# Antibody substitutions at the surface of an archaeal Toprim domain

A phenylalanine on a target strand marks this site, flanked by aliphatic side chains, with lysines and arginines on nearby helices and loops. The target is a Toprim domain-containing protein from a Candidatus Woesearchaeota archaeon, and the binder is an antibody Fv.

Target sequence: MEQLNQLKNLKNDEIIVVEGKNDMRALRKLGIDSSIFLLNNRYKSLVERSESLAKSSRVILLLDTDQKGQELTKQMQNHLKDQGVHVNTKLGKTLLRTAGCRTVESLASVLNKTG

Starting design: VH: QVQLVQSGAEVKKPGSSVKVSCKASGGNSGILSLGWVRQAPGQGLEWVGSVILIFGTVNYARKFQGRVTITADKSSNIAYMELTSLRFEDTAVYYCARFIVVFTPDAEFAWGPPIKVWGQGTTVTVSS VL: QSALTQPPSASGSPGQSVTISCTGTYNDDDDEDLVSWYQQHAGKVPKLMIFEDYNRRSGVPDRFSGSKSGNTASLTVSGLQAEDEADYYCSSYDSSLKALVFGGGTKLTVL

The two are predicted to dock like this:
Amino acid sequence: MEQLNQLKNLKNDEIIVVEGKNDMRALRKLGIDSSIFLLNNRYKSLVERSESLAKSSRVILLLDTDQKGQELTKQMQNHLKDQGVHVNTKLGKTLLRTAGCRTVESLASVLNKTG
Amino acid sequence: QVQLVQSGAEVKKPGSSVKVSCKASGGNSGILSLGWVRQAPGQGLEWVGSVILIFGTVNYARKFQGRVTITADKSSNIAYMELTSLRFEDTAVYYCARFIVVFTPDAEFAWGPPIKVWGQGTTVTVSS
Amino acid sequence: QSALTQPPSASGSPGQSVTISCTGTYNDDDDEDLVSWYQQHAGKVPKLMIFEDYNRRSGVPDRFSGSKSGNTASLTVSGLQAEDEADYYCSSYDSSLKALVFGGGTKLTVL
């Protein structure tokens, strides 16, 4: 699967953004040991969370593709682009669509069954 | 894929300094984070300090604060650890280490502490 | 301050299971402290076995497993083999110290 290979072979200045630990653990089960930013936070606004990421020059948003996840992806993309960060949303959307699931934490169970 | 190759063994006198290098080669050339772990003869593993290049941050273990300096050069993919005012107790194997990093909004770096890649180690012997 | 406590030794016979504990002493409610486990044979460089509490590194036999409950992480080695005889270290990030912390190590002997 081309998208998994891209996530395993990130450029030095790229960081994967997922929502929480369960999403990260799903990626680890798929052999992705890249650096990860966990977006979930009880105390900080979305803007404050995007400011932490602005120190990275390139971000891969890998969030759920249900209605809530699409809204979150759009908001994060807008905030990060306003701060000059390169944002890739296509890789995550293509991966989830090709796998046939809408949540990141389901990726490992779905893709390991097709092997 | 990534290999960490360290400088050779050193014998030093008490009160002197040592500077150990670590070059990342193979695989992706960037070092997002690199750290140093030491192990005295017959003892356990002990973190010395780390640099996280993307944020420009350096952290040192409290016991080494004031005696250790960790630097890194992105262009050459070489990191350095310099330890000053050497004591007999600093005799150890010093490993450079590449981390898998996990960040959260509350900590600019919330370390995922896994050391994915270890250098071969540099033996530093402090003797009179 | 905070430390990771491991038993200094553990033992088992071939084919048995052994569990090595790693207990933190910090008082944060933060559950972002991820635990790693390293194996070190005598005279060798440490090797990452388990990371992020329970993820097995590629190439590590599935008889090695990690778990974590509250402030205690565990490494379980099932189906013990002679080659499992080594020192085992846990590690995690201690937010109060802003430091990577290693446990003191557990010498596993296969009887």
């Amino acid at each position: 699967m081309e998208q998994l290979n891209q996530l395993k072979n990130l450029k030095n200045d790229e960081i994967i953004v997922v929502e929480g630990k369960n999403d990260m653990r799903a990626l680890r089960k798929l052999g992705i040991d890249s650096s990860i930013f966990l977006l979930n936070n009880r105390y900080k606004s979305l803007v404050e969370r995007s400011e932490s990421l602005a120190k990275s020059s390139r971000v891969i948003l890998l969030l759920d593709t249900d209605q809530k996840g699409q809204e979150l992806t759009k908001q994060m993309q807008n905030h990060l682009k306003d701060q000059g960060v390169h944002v890739n949303t296509k890789l995550g959307k293509t991966l989830l669509r090709t796998a046939g699931c809408r949540t990141v934490e389901s990726l490992a169970s779905v893709l390991n069954k097709t092997g | 894929q990534v290999q960490l190759v360290q400088s050779g063994a050193e014998v030093k006198k008490p009160g002197s300094s040592v500077k150990v290098s670590c070059k990342a080669s193979g695989g992706n050339s960037g070092i997002l984070s690199l750290g140093w772990v030491r192990q005295a003869p017959g003892q356990g593993l002990e973190w010395v300090g780390s640099v996280i290049l993307i944020f420009g941050t350096v952290n040192y273990a409290r016991k080494f604060q004031g005696r250790v300096t960790i630097t890194a050069d992105k262009s050459s993919n070489i990191a350095y650890m310099e330890l000053t005012s050497l004591r007999f107790e600093d005799t150890a194997v010093y490993y450079c280490a590449r981390f898998i990093v996990v960040f959260t909004p509350d900590a600019e770096f919330a370390w995922g502490p896994p050391i994915k890649v270890w250098g071969q180690g540099t033996t530093v012997t402090v003797s009179s | 301050q905070s430390a990771l406590t491991q038993p200094p030794s553990a033992s088992g016979s071939p084919g048995q299971s052994v569990t090595i504990s790693c207990t933190g002493t910090y008082n944060d409610d933060d559950d972002e402290d991820l635990v790693s486990w390293y194996q070190q044979h005598a005279g060798k460089v440490p090797k990452l076995m388990i990371f992020e509490d329970y993820n097995r590194r590629s190439g590590v036999p599935d008889r090695f497993s990690g778990s974590k409950s509250g402030n205690t992480a565990s490494l379980t080695v099932s189906g013990l083999q002679a080659e499992d005889e080594a020192d085992y270290y846990c590690s995690s990030y201690d937010s109060s110290l802003k430091a990577l912390v290693f446990g003191g190590g557990t010498k596993l002997t296969v009887l």

Numbering runs sequentially along each chain, without an antibody numbering scheme. Every structure and binding outcome here is computed, and none has been measured.

In the starting design, heavy-chain CDR-H3 forms backbone hydrogen bonds with target I36 and L38, on either side of that phenylalanine, F37. Light-chain CDR-L2 meets the target helix bearing M24, R25 and R28. Each variant is built on the best design so far and compared with it.

## 1. Heavy-chain K116Y

Heavy-chain K116, in CDR-H3, rests against target D33 and forms a salt bridge with it. Tyrosine here is predicted to be harmful, so lysine stays. The new ring finds no stable partner, and heavy-chain D106 loses its hydrogen bond to target N41, although heavy-chain I54 reaches target D13. Losing the charge pair is the likeliest cost.

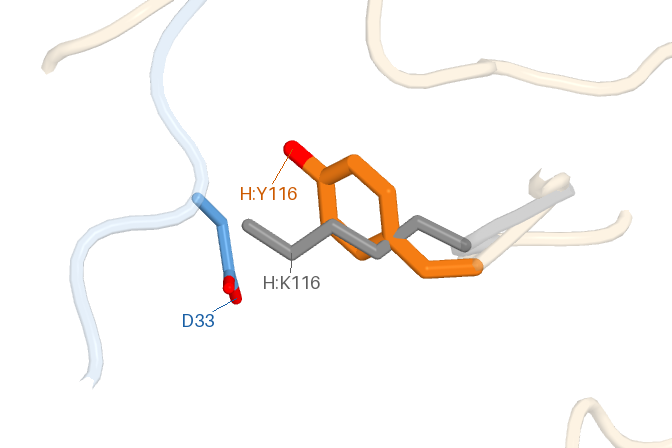
Heavy-chain K116Y beside target D33, with the old side chain gray, the new one orange and the target blue. In every panel, a dashed line is a polar contact in that particular model; a bond that most other predictions lack is treated as absent in the text.

## 2. Heavy-chain G30Q

In CDR-H1, heavy-chain G30 only grazes target N12. The substitution is predicted to be harmless but no improvement, and is set aside. Glutamine lies against target D13, while light-chain Y54 loses its hydrogen bond to target R25, so gain and loss may cancel.

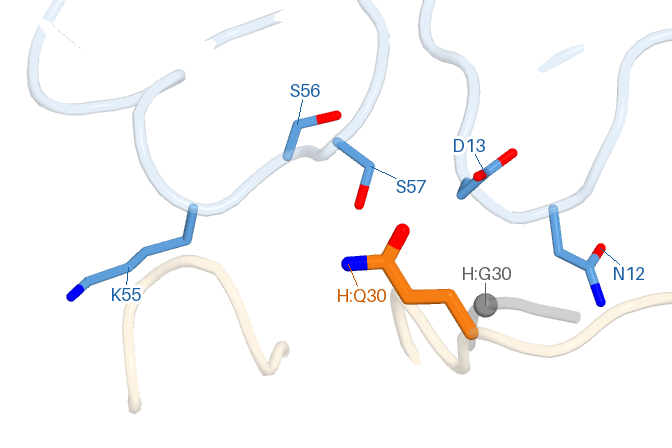
Heavy-chain G30Q with target N12, D13, K55, S56 and S57, the old binder superimposed on the new pose.

## 3. Heavy-chain I54D

This variant puts an acid in place of heavy-chain I54, a CDR-H2 residue touching target I15 and S56. The predicted effect is neutral, and isoleucine remains. Aspartate merely brushes target K55, and heavy-chain F103 also loses contact with target I15. The hydrophobic contact made by this isoleucine appears dispensable.

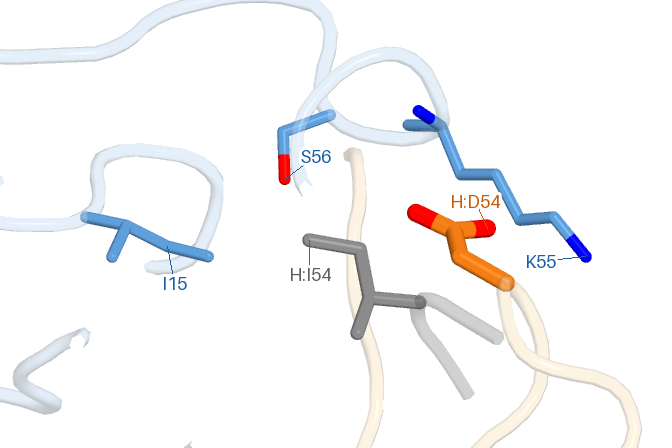
Heavy-chain I54D near target I15, K55 and S56.

## 4. Light-chain N55Y

Light-chain N55, in CDR-L2, sits against target R28. Tyrosine is predicted to be harmless, with no advantage to carry forward. It covers target R28 and K29, but neighbouring light-chain Y54 gives up its hydrogen bond to target R25, perhaps offsetting the broader contact.

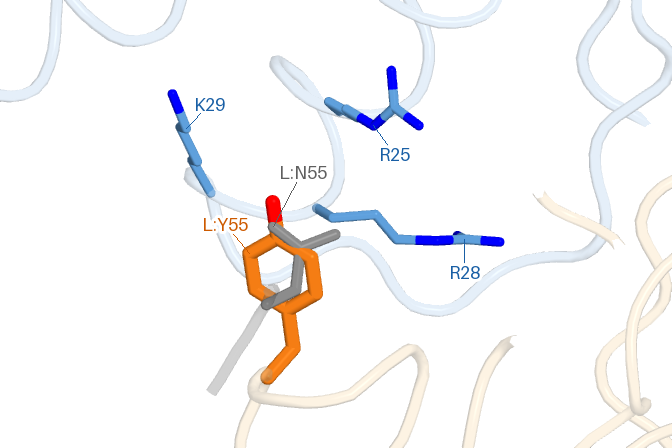
Light-chain N55Y with target R25, R28 and K29.

## 5. Heavy-chain V101K/F103S

Both positions lie in CDR-H3. Heavy-chain V101 pairs its backbone with target I36, while heavy-chain F103 pairs with target I36 and L38 and sets its ring against target I15 and F37. Together the substitutions are predicted to be severely harmful and are discarded.

The antibody can no longer be placed reliably on the target. Removing the ring, adding a positive charge near a basic helix, or both could disrupt the strand pairing, but this variant cannot separate them.

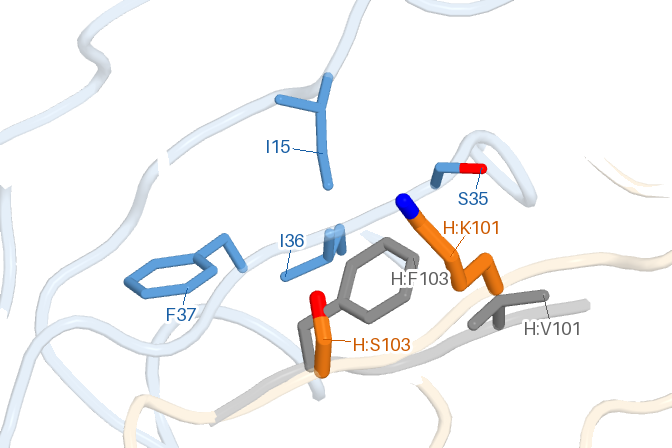
Heavy-chain V101K/F103S with target I15, S35, I36 and F37.

## 6. Heavy-chain N28T/light-chain N55L

Heavy-chain N28, in CDR-H1, skims target N9, L10 and N12, and light-chain N55 contacts target R28. The pair is predicted to be helpful, and both substitutions enter the best design so far.

Threonine remains peripheral, brushing target N9, L10 and K11, while leucine lies along target R28 and K29. Leucine may suit the aliphatic stems of those basic side chains, though neither substitution can take the credit alone.

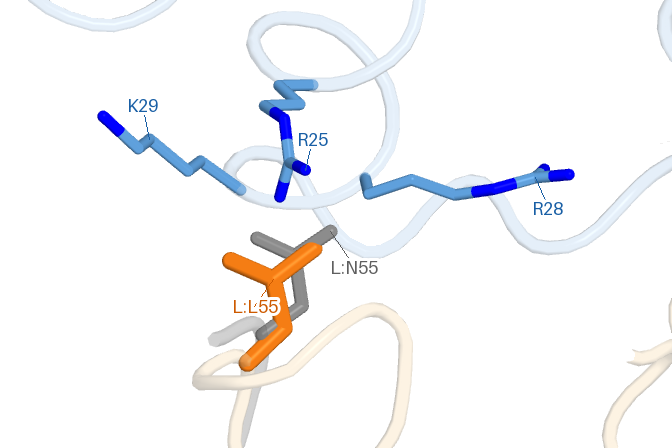
Light-chain N55L beside target R25, R28 and K29.

## 7. Heavy-chain W111E

The large ring of heavy-chain W111, in CDR-H3, spans target K21, M24 and L38. Exchanging it for glutamate leaves predicted binding about the same, so tryptophan stays. Glutamate keeps only target K21, which light-chain D31 now touches too. Acids near that lysine may compensate, or the ring may contribute little.

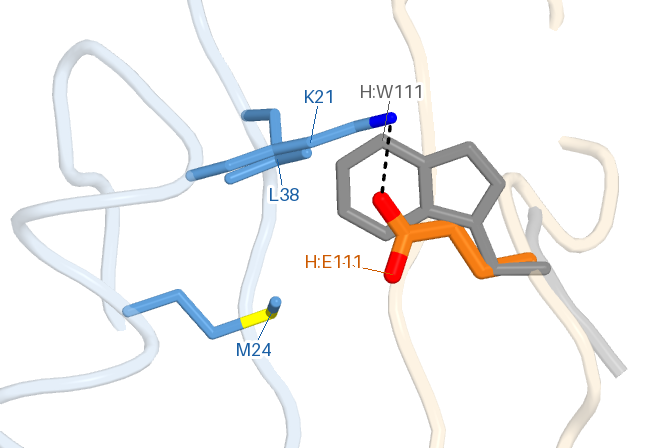
Heavy-chain W111E with target K21, M24 and L38.

## 8. Light-chain Y54F

Light-chain Y54, in CDR-L2, leans on target R25 and hydrogen bonds to it. Removing its hydroxyl is predicted to be harmless, without a gain, and is not adopted. Phenylalanine scarcely reaches target R25, and light-chain E52 loses a backbone hydrogen bond to the same arginine. These bonds seem to matter little.

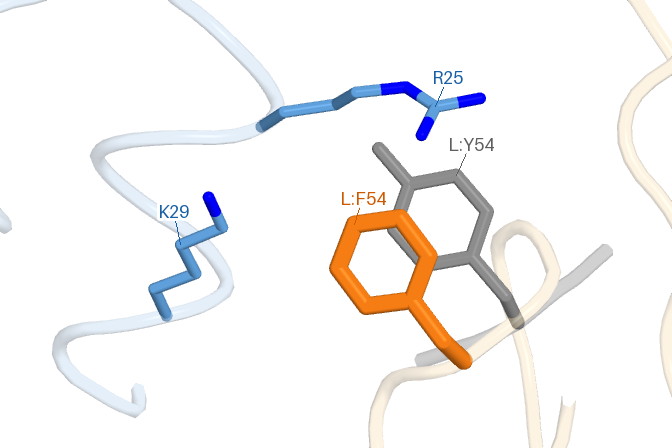
Light-chain Y54F near target R25 and K29.

## 9. Heavy-chain F55L/V101R

Heavy-chain F55, in CDR-H2, now makes only glancing contact with target S52 and K55, while heavy-chain V101 pairs with the backbone of target I36. This combination is predicted to be very harmful and is dropped.

No dependable bound arrangement emerges. As in variant 5, heavy-chain position 101 receives a positive charge, which target R28 might repel. That is an inference, since both variants carry a second substitution.

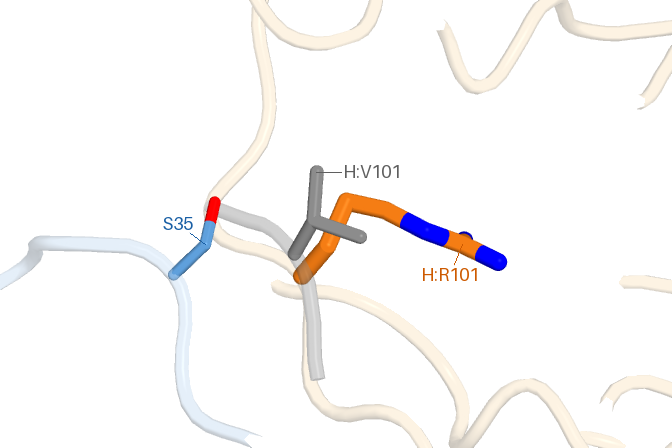
Heavy-chain V101R with target S35.

## 10. Heavy-chain V101L/F103N

Heavy-chain V101 and F103 hold the backbone pairing with the target strand, and the phenylalanine also covers target I15 and F37. Replacing both is predicted to be harmful, and the best design so far stands.

Leucine keeps the pairing with target I36 and adds contact with target S35. Asparagine touches target F37 and bonds to the backbone of target L38, but loses target I15 and the pairing with I36. Heavy-chain P105 comes away from target F37, N41 and R49 as heavy-chain F109 moves onto target F37. The missing ring plausibly unsettles the loop, although its effect is not isolated.

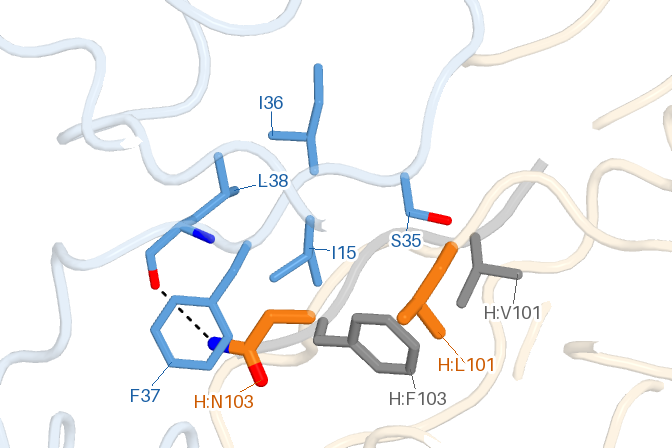
Heavy-chain V101L/F103N with target I15, S35, I36, F37 and L38.

## 11. Light-chain L55Y

Light-chain L55 lies across target R28 and K29. Tyrosine is predicted to make no real difference, so leucine is retained. The ring contacts only target R28, and light-chain E52 loses its backbone hydrogen bond to target R25. Meanwhile light-chain F51 and R57 reach target D33, the latter through a salt bridge, and heavy-chain V101 gains a backbone hydrogen bond to target S35.

Tyrosine has now matched both asparagine and leucine. This suggests a tolerant position and cautions against crediting variant 6 to leucine alone.

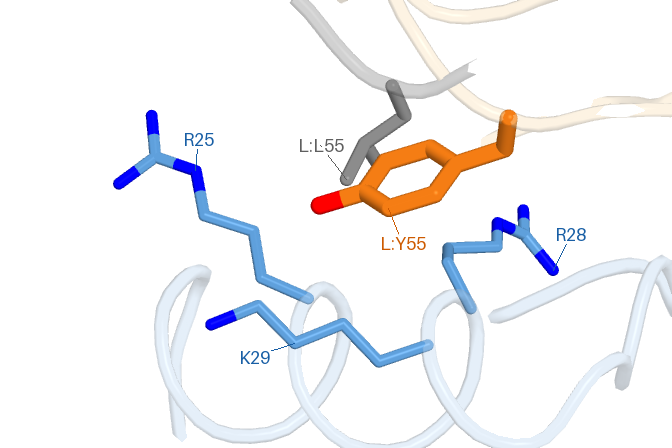
Light-chain L55Y beside target R25, R28 and K29.

## 12. Heavy-chain V101F/T104S

Heavy-chain V101 meets target I36 through its backbone, and heavy-chain T104, further along CDR-H3, rests on target L38. The variant is predicted to be harmful and goes no further. Phenylalanine preserves the pairing but adds no contact, serine only skims target F37 and L38, and heavy-chain W111 leaves target K21. The cost could come from the bulky ring, the missing threonine methyl, or both.

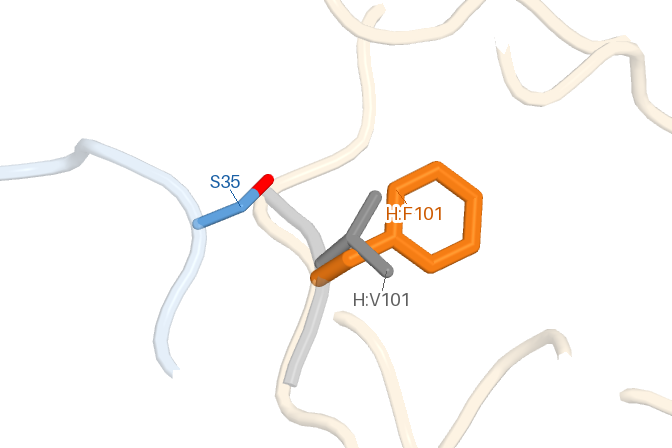
Heavy-chain V101F with target S35.

## 13. Heavy-chain P105A

Heavy-chain P105, in CDR-H3, nestles among target F37, N41, K44 and R49, with a backbone hydrogen bond to target S52. Alanine is predicted to be harmless, but offers no gain and is not kept. It still touches target R49 and makes a backbone hydrogen bond to target K44. Despite its broad contacts, the proline ring appears unnecessary.

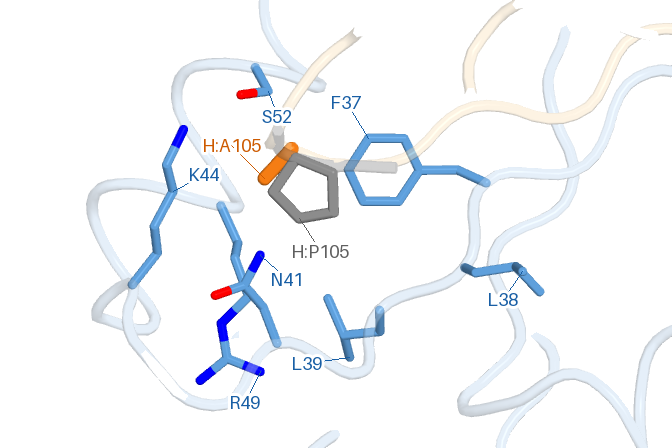
Heavy-chain P105A among target F37, N41, K44, R49 and S52.

## 14. Heavy-chain V101H

Here heavy-chain V101, which engages target I36 only through its backbone, changes alone. Histidine is predicted to be helpful and is carried forward. The strand pairing persists, the side chain touches and hydrogen bonds to target S35, and a backbone hydrogen bond to target R28 appears. The benefit probably comes from adding these contacts without disturbing the pairing.

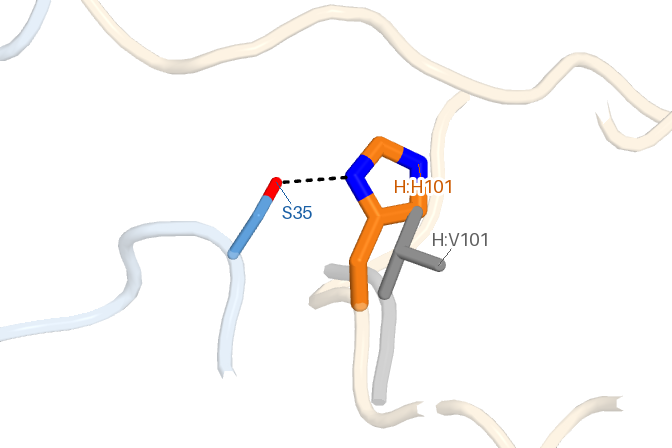
Heavy-chain V101H beside target S35.

## 15. Heavy-chain V102M

Heavy-chain V102 sits between the strand-pairing residues of CDR-H3, against target M24 and L38. Lengthening it to methionine is predicted to be harmful, and valine stays.

Methionine touches the same residues, but heavy-chain W111 loses them and heavy-chain I54 leaves target S56. New contacts from heavy-chain L32 to target N12 and light-chain D31 to target K21 do not make up the difference. Compact, branched valine may fit the space and support a strand better than flexible methionine.

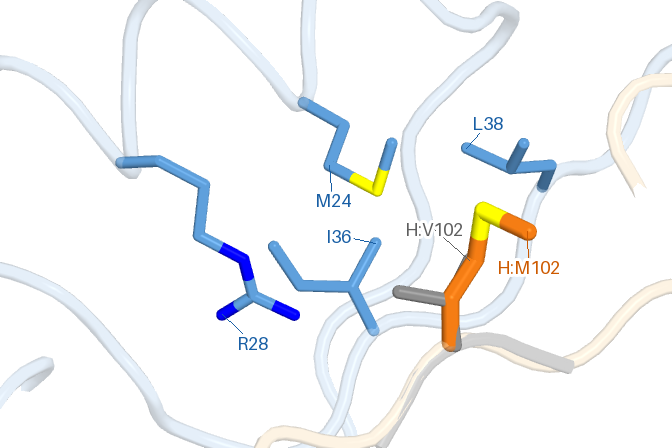
Heavy-chain V102M with target M24, R28, I36 and L38.

## 16. Heavy-chain H101L

Heavy-chain H101 touches and hydrogen bonds to target S35, while its backbone bonds to target R28 and I36. The prediction for leucine is helpful, and the substitution is kept.

Leucine retains the backbone bonds and the contact with target S35, so the side-chain hydrogen bond seems expendable. Light-chain L55 reaches target R25 and light-chain R57 forms a salt bridge with target D33, while heavy-chain W111 withdraws from target K21, M24 and L38. A better local fit or closer seating of the light chain could explain the gain. The result also points to heavy-chain F103N as the likely liability in variant 10.

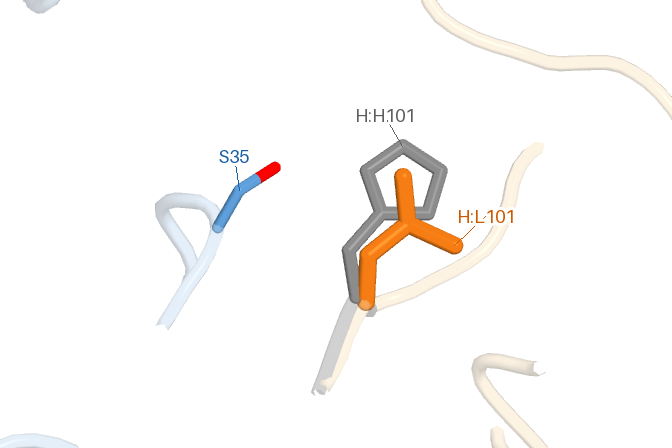
Heavy-chain H101L beside target S35.

## The resulting design

The best design overall carries heavy-chain N28T/V101L and light-chain N55L. It is predicted to bind far better than the starting design, with a confidently modelled interface.

Final design: VH: QVQLVQSGAEVKKPGSSVKVSCKASGGTSGILSLGWVRQAPGQGLEWVGSVILIFGTVNYARKFQGRVTITADKSSNIAYMELTSLRFEDTAVYYCARFILVFTPDAEFAWGPPIKVWGQGTTVTVSS VL: QSALTQPPSASGSPGQSVTISCTGTYNDDDDEDLVSWYQQHAGKVPKLMIFEDYLRRSGVPDRFSGSKSGNTASLTVSGLQAEDEADYYCSSYDSSLKALVFGGGTKLTVL

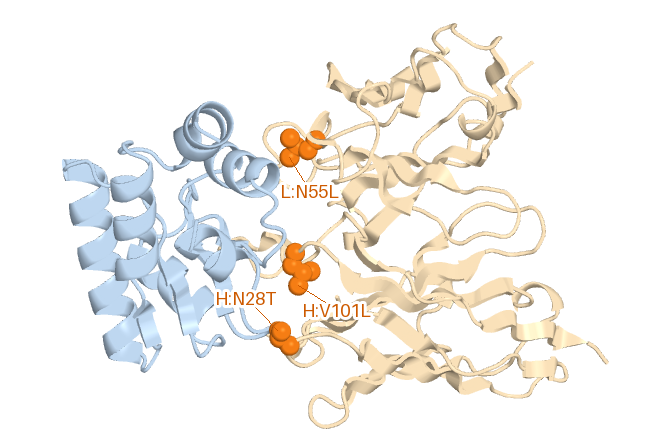
The whole final complex, with the target pale blue, the binder pale orange and side chains that differ from the start as orange spheres.

## What this target wants

The predictions favor a CDR-H3 that pairs its backbone with target I36 and L38. Along that stretch they prefer leucine at heavy-chain 101 against target S35, compact valine at heavy-chain 102 against target M24 and L38, and probably phenylalanine at heavy-chain 103 over target I15 and F37. They also favor a positive charge at heavy-chain 116 opposite target D33. Acidic light-chain E52 and D53 pair with target R28 and R25, although no variant tests them.

Heavy-chain positions 30, 54, 105 and 111 and light-chain positions 54 and 55 tolerate the substitutions tried. The predictions argue against losing the heavy-chain K116 salt bridge or placing methionine at heavy-chain 102. On the weaker evidence of paired substitutions, they also disfavor lysine or arginine at heavy-chain 101, small polar residues at heavy-chain 103, and heavy-chain V101F/T104S.